# Reading a nanobody interface on a tellurite methyltransferase

The starting design is a 114-residue nanobody (VHH), modelled against a tellurite methyltransferase from Planctomycetia. The target sequence may represent just one domain. None of these binders has been made or assayed, so every structure and binding effect is a prediction.

Target: MSDVLGRETFESIYAGTPAWDIGRPQRALVEVADRVTGTVLDAGCGTGENALFFAGRGHPVLGIDFLEGPIMESRRKAEERGLDAEFARMDALTLLGLDRHFDTVIDSGLFHVFSDEDRARYVAGLAHVTSPGGRLFLL

Starting nanobody: QVQLVESGGGLVQAGGSLRLSCAASGSLSGVDQMGWYRQAPGKQRELVAAILSRGWTLYADSVKGRFTLSRDNAKNTVYLQMNSLKPEDTAVYYCNVLKGDDYWGQGTQVTVSS

Computed backbone of the complex, before any changes:
């Protein structure tokens, strides 16, 4: 499995709760952006801002979210901004069924919402879609 | 607007096969996502299989290796080949297309008897 250096970095970035809640996800990503390489999966992409940030830096990106509303909004933003990002309505628990691999995988808040059983399935899916030597960042 | 009409459902014994078809009233070129969902009694609707906007395929774990999703763009039709059917596959199967908006068919019943 790949190195999880990004996980420790993200956890240290979020150590200060009150001063960090405003704008923190984007600041955390900017601080690690130079360490993100290759193709990117944004698991739990919401309305797409993180995925679009990496697309703007030239990464091939897939953003996934369970909800169709956020996915449709993400696609609208990508078109309006002229960014080449892919978005899919997908349950992250089905990542084992995706025949695709990414150099960087970002968990955007999904890890902690799953039951223990579902979390194990999610982790197996993340491992499956991560390229050899790839990295996982937990936000 | 896109209208979706499913067909091919029915009653089949365990171990059998069915092929579902979903005919679209409009072009499927440029769609963001298309595929099949199912809903069993008392359960939430779940993804079965999908083709993503750039042609990648996704299958639920429970059907991987048994179901095959395909499409025929000339006929504006999406297919789901279902092999080695199990009673647990019993559900209403819905065709879904995401193209600027979210479009659903009316559903087709698949019943797998033991």
């Amino acid at each position: 499995m790949s190195d999880v250096l990004g996980r420790e970095t993200f956890e240290s970035i979020y150590a200060g709760t009150p001063a960090w809640d405003i704008g923190r996800p984007q600041r955390a990503l900017v601080e690690v952006a130079d360490r993100v390489t290759g193709t990117v999966l944004d698991a739990g992409c919401g309305t797409g801002e993180n995925a679009l940030f990496f697309a703007g830096r030239g990464h091939p990106v897939l953003g996934i979210d369970f909800l169709e509303g956020p996915i449709m909004e993400s696609r609208r933003k990508a078109e309006e901004r002229g960014l080449d990002a892919e978005f899919a309505r997908m349950d992250a628990l089905t990542l084992l069924g995706l025949d695709r691999h990414f150099d960087t995988v970002i968990d955007s808040g999904l890890f902690h919402v799953f039951s223990d059983e579902d979390r194990a399935r999610y982790v197996a899916g993340l491992a499956h879609v991560t390229s050899p030597g790839g990295r996982l960042f937990l936000l | 607007q896109v209208q979706l009409v499913e067909s091919g459902g029915g009653l089949v014994q365990a171990g059998g096969s069915l092929r579902l078809s979903c005919a679209a009233s409009g072009s499927l070129s440029g769609v963001d996502q298309m595929g099949w969902y199912r809903q069993a009694p008392g359960k939430q609707r779940e993804l079965v299989a999908a083709i993503l906007s750039r042609g990648w395929t996704l299958y639920a774990d429970s059907v991987k290796g048994r179901f095959t999703l395909s499409r025929d763009n000339a006929k504006n039709t999406v297919y789901l080949q279902m092999n080695s059917l199990k009673p647990e596959d019993t559900a209403v199967y819905y065709c879904n297309v995401l193209k600027g908006d979210d479009y659903w068919g009316q559903g087709t019943q698949v019943t797998v008897s033991s």

Numbering is sequential along each chain and follows no antibody scheme. In the binder's CDR1, D32 forms a salt bridge with the target's helical R75, while Q33 lies against target R89, on a strand. In CDR2, L52, S53 and R54 meet target D84, E86 and A88, and W56 and L58 cover target loop residues between M90 and R100. In CDR3, L98 rests on target M72, and D102 pairs with target R89 close to the like-charged E68.

Each variant is compared with the parent, meaning the best design so far.

## 1. Position 31

Q: Up, down or flat: predicted binding after V to D at position 31?

A: Up, by a lot. This CDR1 valine has no stable contact, whereas the aspartate hydrogen-bonds through its backbone to target R75. Binder Q33 also gains a bond to R75, and binder L98 settles against target R89. In exchange, binder D32 lets go of R75 and binder R54 loses its backbone bond to target E86. A polar residue probably suits the arginine's surroundings better than valine does. This variant becomes the parent.

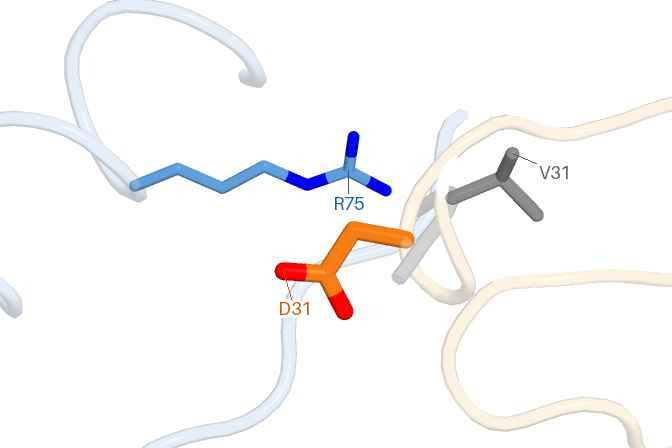
V to D at position 31 beside target R75, with the old side chain gray, the new one orange and the target's residues blue. The close-ups each come from a single predicted structure, whose polar contacts are dashed; the text follows the consensus of the predictions, so the two can differ.

## 2. Position 56

Q: Is binding predicted to be tighter or looser after W to E at position 56?

A: Looser. The CDR2 tryptophan leans on target R100. Glutamate keeps that contact and adds a salt bridge, but it sits near the negative target E86. Binder S53 loses its bond to E86, and binder L98 leaves target R89. The new charge pair apparently cannot make up for repulsion and the loss of a broad ring. W56 stays.

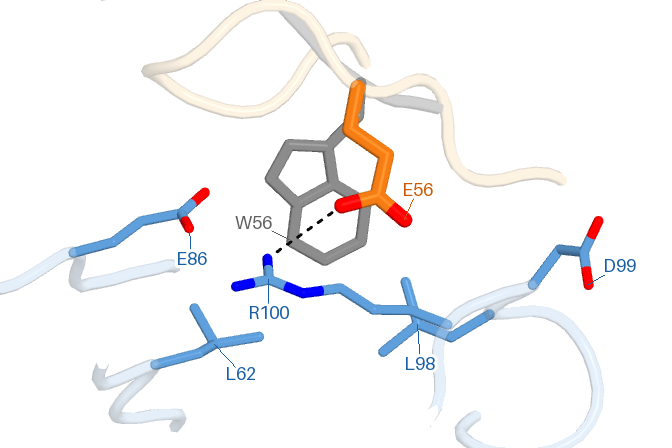
W to E at position 56, with target L62, E86, L98, D99 and R100.

## 3. Position 100

Q: Does the variant with G to K at position 100 enhance predicted binding to the target?

A: No, it reduces it. Glycine and lysine at this CDR3 position both only graze target M72. Binder L52 gains contact with target M90, but binder D31 and Q33 lose their bonds to target R75, and binder L98 leaves target R89. The cost seems to be indirect, and the parent is kept.

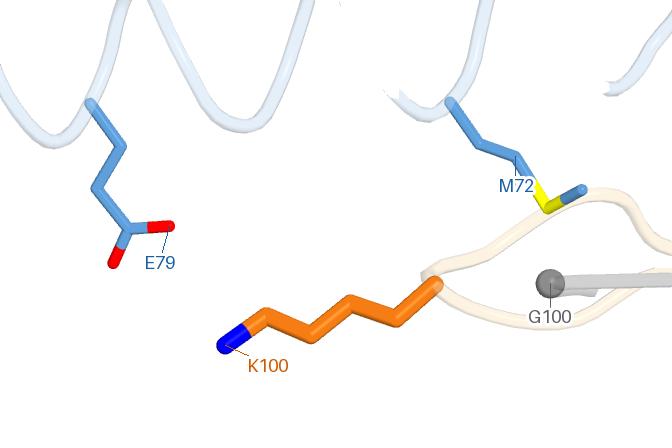
G to K at position 100, with target M72 and E79.

## 4. Position 32

Q: Up, down or flat: computed binding after D to H at position 32?

A: Up. In the parent this CDR1 aspartate has no lasting partner, and histidine merely brushes target R75. Elsewhere, binder Y37 bonds to target R89, L52 meets target M90, and R54 regains its backbone bond to target E86. Binder D31 loses its backbone bond to R75, and binder L47 leaves target T94. Histidine's own contact hardly explains the gain, which may come from the binder settling differently. H32 is carried forward.

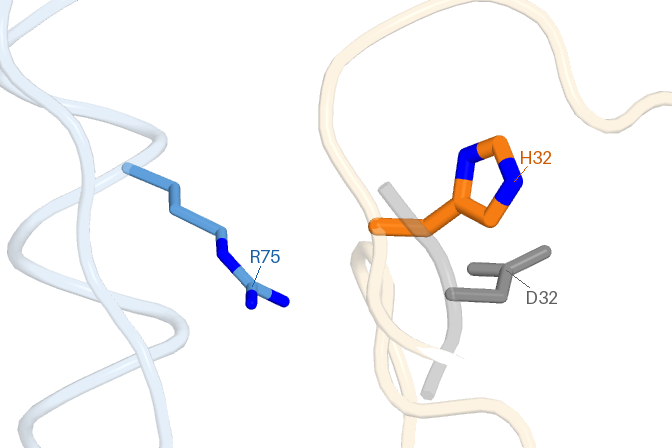
D to H at position 32, with target R75.

## 5. Positions 100 and 102

Q: Tighter or looser binding in the model after G to A at position 100 and D to Y at position 102?

A: Much looser. The variant cannot be placed reliably on the target, so its contacts are unknown. In the parent, G100 skims target M72, while D102 lies against target E68 and forms a salt bridge with target R89. Tyrosine cannot supply that charge, a plausible cause, though the two CDR3 replacements cannot be separated. Neither is kept.

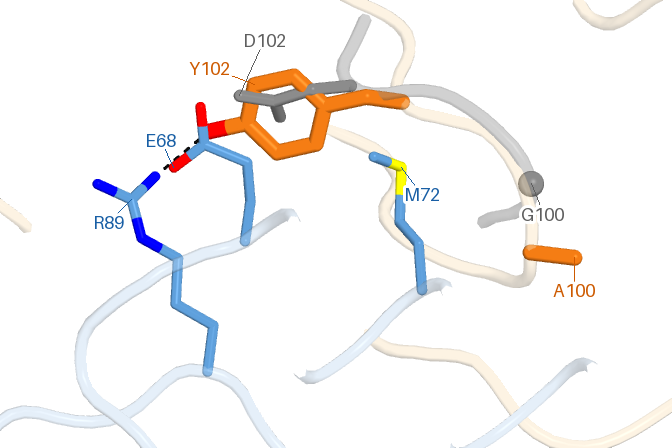
D to Y at position 102 and G to A at position 100, with target E68, M72 and R89.

## 6. Positions 52 and 99

Q: Do L to F at position 52 and K to D at position 99 together enhance predicted binding?

A: Yes, they enhance it. In CDR2, leucine touches target A88 and M90, while phenylalanine keeps only A88. In CDR3, lysine grazes target M72 and R75, while aspartate holds no regular contact. Binder W56 trades target D99 for contact with L62 and a hydrogen bond to E86, and binder D31 comes to rest on target R75. The bonds from binder Y37 to target R89 and from the binder's R54 backbone to E86 disappear.

The phenylalanine may reseat W56, and removing lysine may ease repulsion near R75, but neither replacement is tested alone. Both enter the parent.

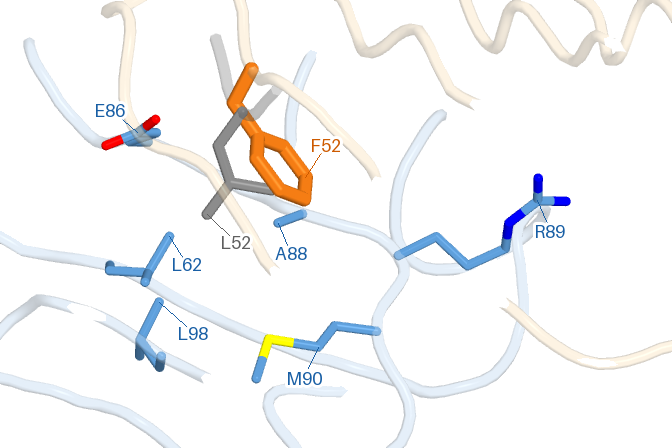
L to F at position 52, with target L62, E86, A88, R89, M90 and L98.

## 7. Positions 57 and 100

Q: Up, down or flat: expected binding after T to I at position 57 and G to R at position 100?

A: Sharply down. At CDR2 position 57, both residues sit at the fringe of target G97, L98 and D99. Arginine at 100 makes fuller contact with target M72 than glycine does. These contacts do not explain the drop, and neither replacement can be singled out. Both are discarded.

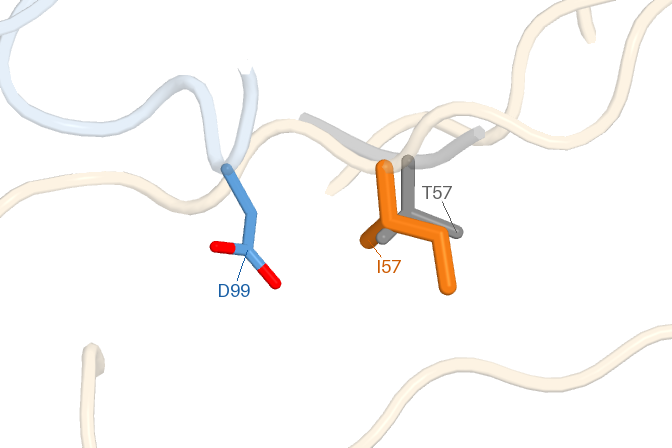
T to I at position 57, with target D99.

## 8. Position 100

Q: Tighter or looser predicted binding after G to K at position 100, now on the current parent?

A: Far looser. Glycine skims target M72, and lysine skims both M72 and E68 without forming a salt bridge. The contacts offer no clear cause. Glycine allows backbone shapes that other residues resist, which might matter in this loop. The parent stands.

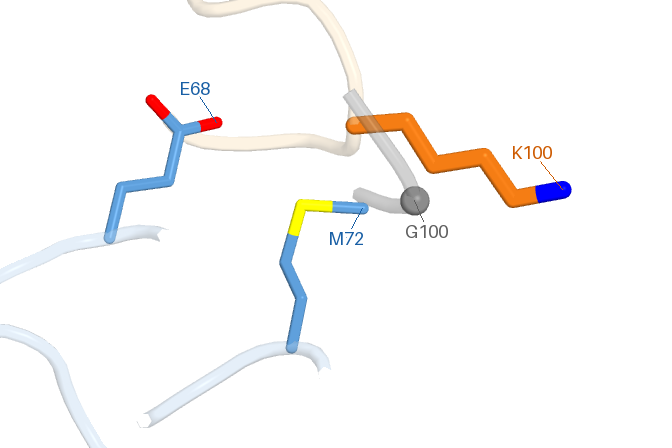
G to K at position 100, with target E68 and M72.

## 9. Positions 100 and 102

Q: Does the variant with G to K at position 100 and D to N at position 102 enhance modelled binding?

A: No, it greatly reduces it. Lysine only brushes target E68, M72 and R89. Asparagine removes the like charge beside E68 but also the salt bridge to R89. Binder L98 leaves E68 and R89, binder D101 moves near the like-charged E68, and binder D99 pairs with target R75. Since lysine alone already costs heavily, the asparagine's share is unclear. Neither is kept.

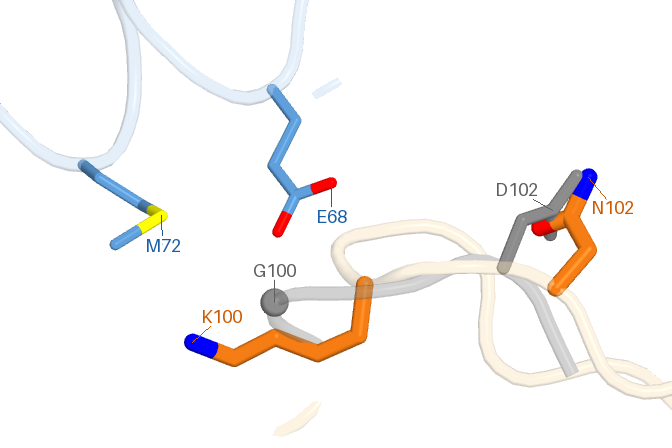
G to K at position 100 and D to N at position 102, with target E68 and M72 and the old binder laid onto the new pose.

## 10. Position 31

Q: Up, down or flat: predicted binding after D to S at position 31?

A: About flat. In this parent, D31 lies against target R75 and forms a salt bridge with it. Serine keeps the contact without the bridge, and the backbone of binder G100 gains a bond to target E68. A small polar residue appears to be enough here, with the charge optional. The parent keeps D31.

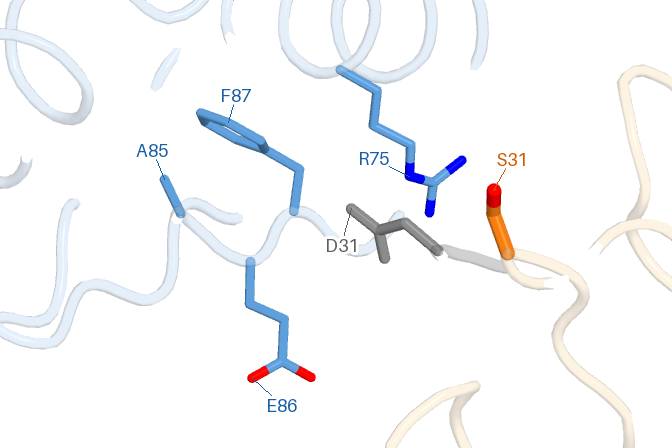
D to S at position 31, with target R75, A85, E86 and F87.

## 11. Position 33

Q: Tighter or looser computed binding after Q to E at position 33?

A: Much looser. This CDR1 glutamine hydrogen-bonds to target R75 and to the backbone of target R89, and it lies along R89 too. Glutamate retains only R75, as a salt bridge. Binder D31's close fit with R75 goes, as do binder L98's contacts with target E68 and R89, although binder T57 gains a backbone bond to target D99. Glutamine's amide can both donate and accept hydrogen bonds, which probably lets it link helix and strand, whereas a carboxylate only accepts. Q33 stays.

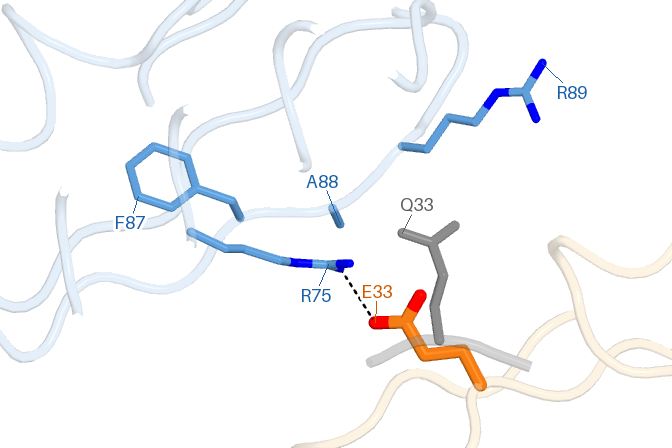
Q to E at position 33, with target R75, F87, A88 and R89.

## 12. Position 58

Q: Does the variant with L to M at position 58 enhance predicted binding?

A: No, it reduces it sharply. The CDR2 leucine nestles among target M90, T94, G97 and L98. Methionine keeps M90 and T94 but loses the others. Both side chains are hydrophobic, so leucine's branched shape is probably what fits this patch. The parent is unchanged.

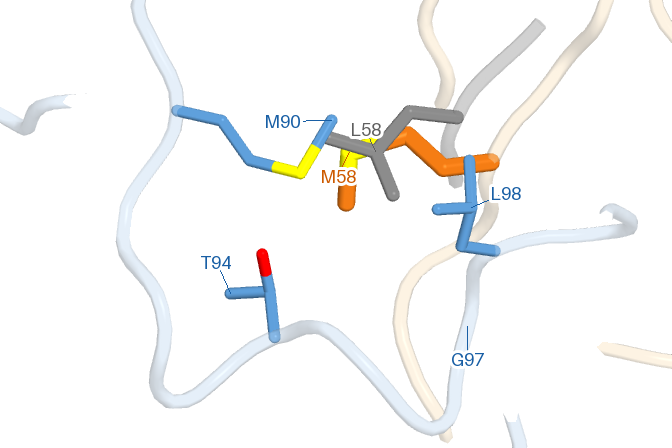
L to M at position 58, with target M90, T94, G97 and L98.

## 13. Position 58

Q: Up, down or flat: modelled binding after L to F at position 58?

A: Far down. Phenylalanine reaches target M90, T94 and G97 but, like methionine, misses target L98. Binder D31 loosens from target R75, Q33 loses its bond to the target's R89 backbone, and binder L98 leaves target E68. New links from binder T57 to target D99 and from binder D99 to R75 do not compensate. The larger ring may nudge the whole binder out of place. L58 stays.

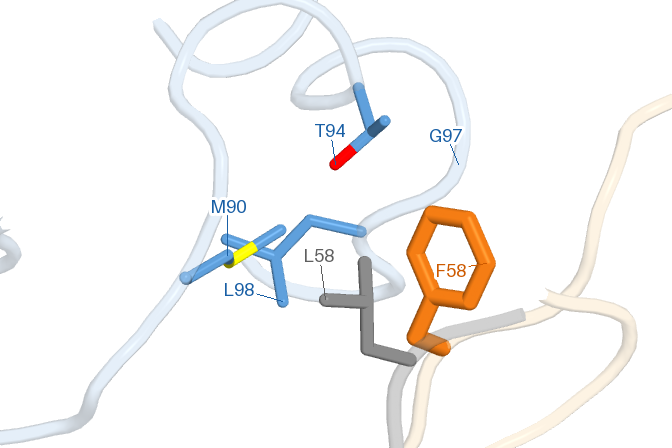
L to F at position 58, with target M90, T94, G97 and L98.

## 14. Position 33

Q: Tighter or looser predicted binding after Q to I at position 33?

A: Far looser, and the model finds no dependable placement for the variant. Isoleucine's side chain cannot make glutamine's hydrogen bonds to target R75 and the R89 backbone. Together with the glutamate result, this suggests that the site needs the amide. The replacement is dropped.

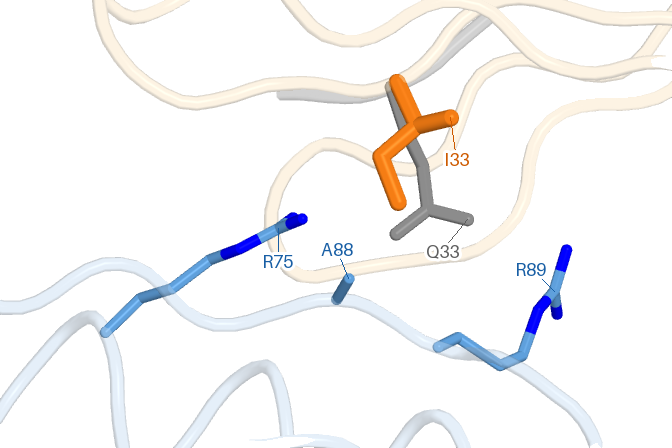
Q to I at position 33, with target R75, A88 and R89 and the variant laid onto the earlier design's pose.

## 15. Positions 30 and 102

Q: Do G to S at position 30 and D to N at position 102 together enhance expected binding?

A: No, they greatly reduce it. Position 30, in CDR1, has no stable contact either way, while asparagine again gives up the salt bridge to target R89. Binder Q33 shifts its bond from the backbone of R89 to that of target F87, binder D31 loosens from target R75, and binder L98 leaves target E68. Binder T57 gains target D99, and binder D99 gains R75. The lost bridge is the likelier cause, but serine could also alter CDR1. Neither is kept.

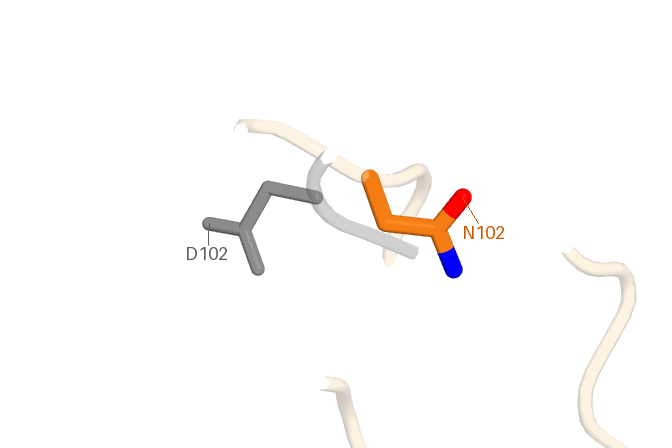
D to N at position 102, with the old binder laid onto the new pose and no target residue close enough to draw.

## 16. Position 56

Q: Up, down or flat: predicted binding after W to K at position 56?

A: Steeply down, with no trustworthy model of how the variant sits. The parent's tryptophan spreads across target L62, E86, A88, L98 and R100 and hydrogen-bonds to E86. Replacements of either charge have now fared worse, suggesting that the ring's broad surface is what counts. W56 stays.

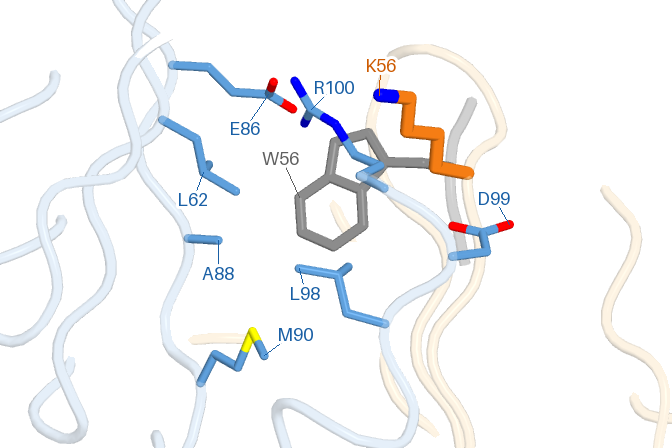
W to K at position 56, with target L62, E86, A88, M90, L98, D99 and R100 and the variant laid onto the earlier design's pose.

## 17. Positions 34 and 100

Q: Tighter or looser computed binding after M to R at position 34 and G to K at position 100?

A: Neither, really. Position 34, in CDR1, makes no lasting contact before or after, and lysine adds only a light touch on target E79 to glycine's on M72. Binder D31 bonds to the target's F87 backbone but nears the like-charged E86. Binder Y37 regains target R89, and L58 loses target L98. Since lysine alone is costly, arginine appears to offset it, though the contacts do not show how. The parent is kept.

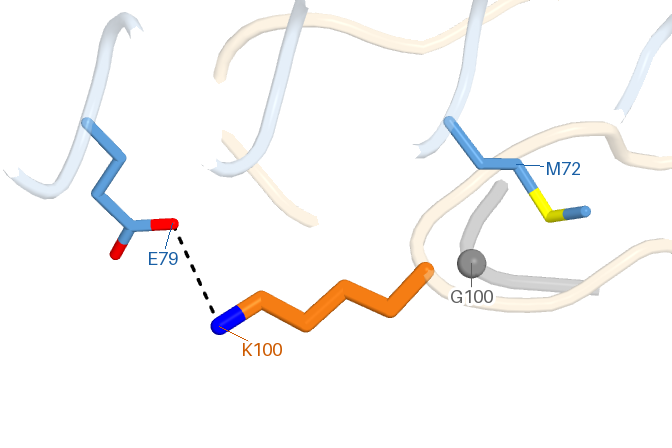
G to K at position 100, with target M72 and E79.

## What this target wants

The best design overall is variant 6, which carries D31, H32, F52 and D99. It is predicted to bind far better than the start, and its interface is modelled with confidence.

Final nanobody: QVQLVESGGGLVQAGGSLRLSCAASGSLSGDHQMGWYRQAPGKQRELVAAIFSRGWTLYADSVKGRFTLSRDNAKNTVYLQMNSLKPEDTAVYYCNVLDGDDYWGQGTQVTVSS

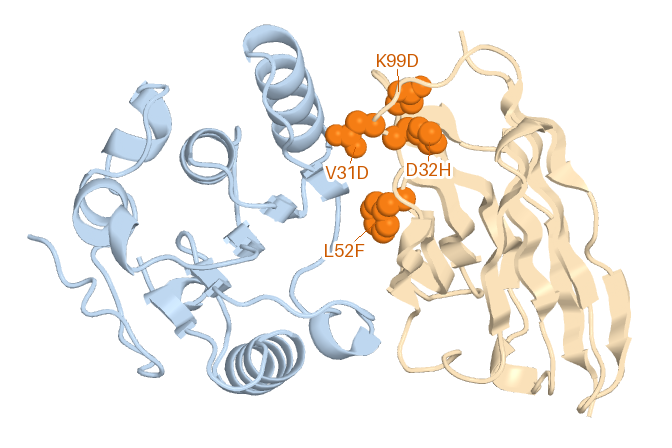
The whole final complex, with the target pale blue, the binder pale orange and the side chains that differ from the start as orange spheres.

The predictions favor a binder that holds the target's R75 and R89 while covering the neighboring nonpolar surface. In CDR1, that means glutamine at 33 to link those arginines, a small polar residue such as aspartate or serine at 31, and histidine over aspartate at 32. In CDR2, they favor tryptophan at 56 across target L62, A88 and L98, and leucine at 58 in the loop patch around target T94. Binder F52 and D99 are supported only as a pair.

In CDR3, the predictions lean toward aspartate at 102 for its bridge to target R89, though it is never replaced alone. Glycine is the safest choice at 100, where lysine is tolerated only alongside binder R34. Binder R54, N96 and L98 also support the modelled interface but are untested.

The replacements to avoid, by these predictions, are glutamate or isoleucine at 33, a charged residue at 56, and methionine or phenylalanine at 58. A new salt bridge is a poor trade here when it displaces a side chain that already fits.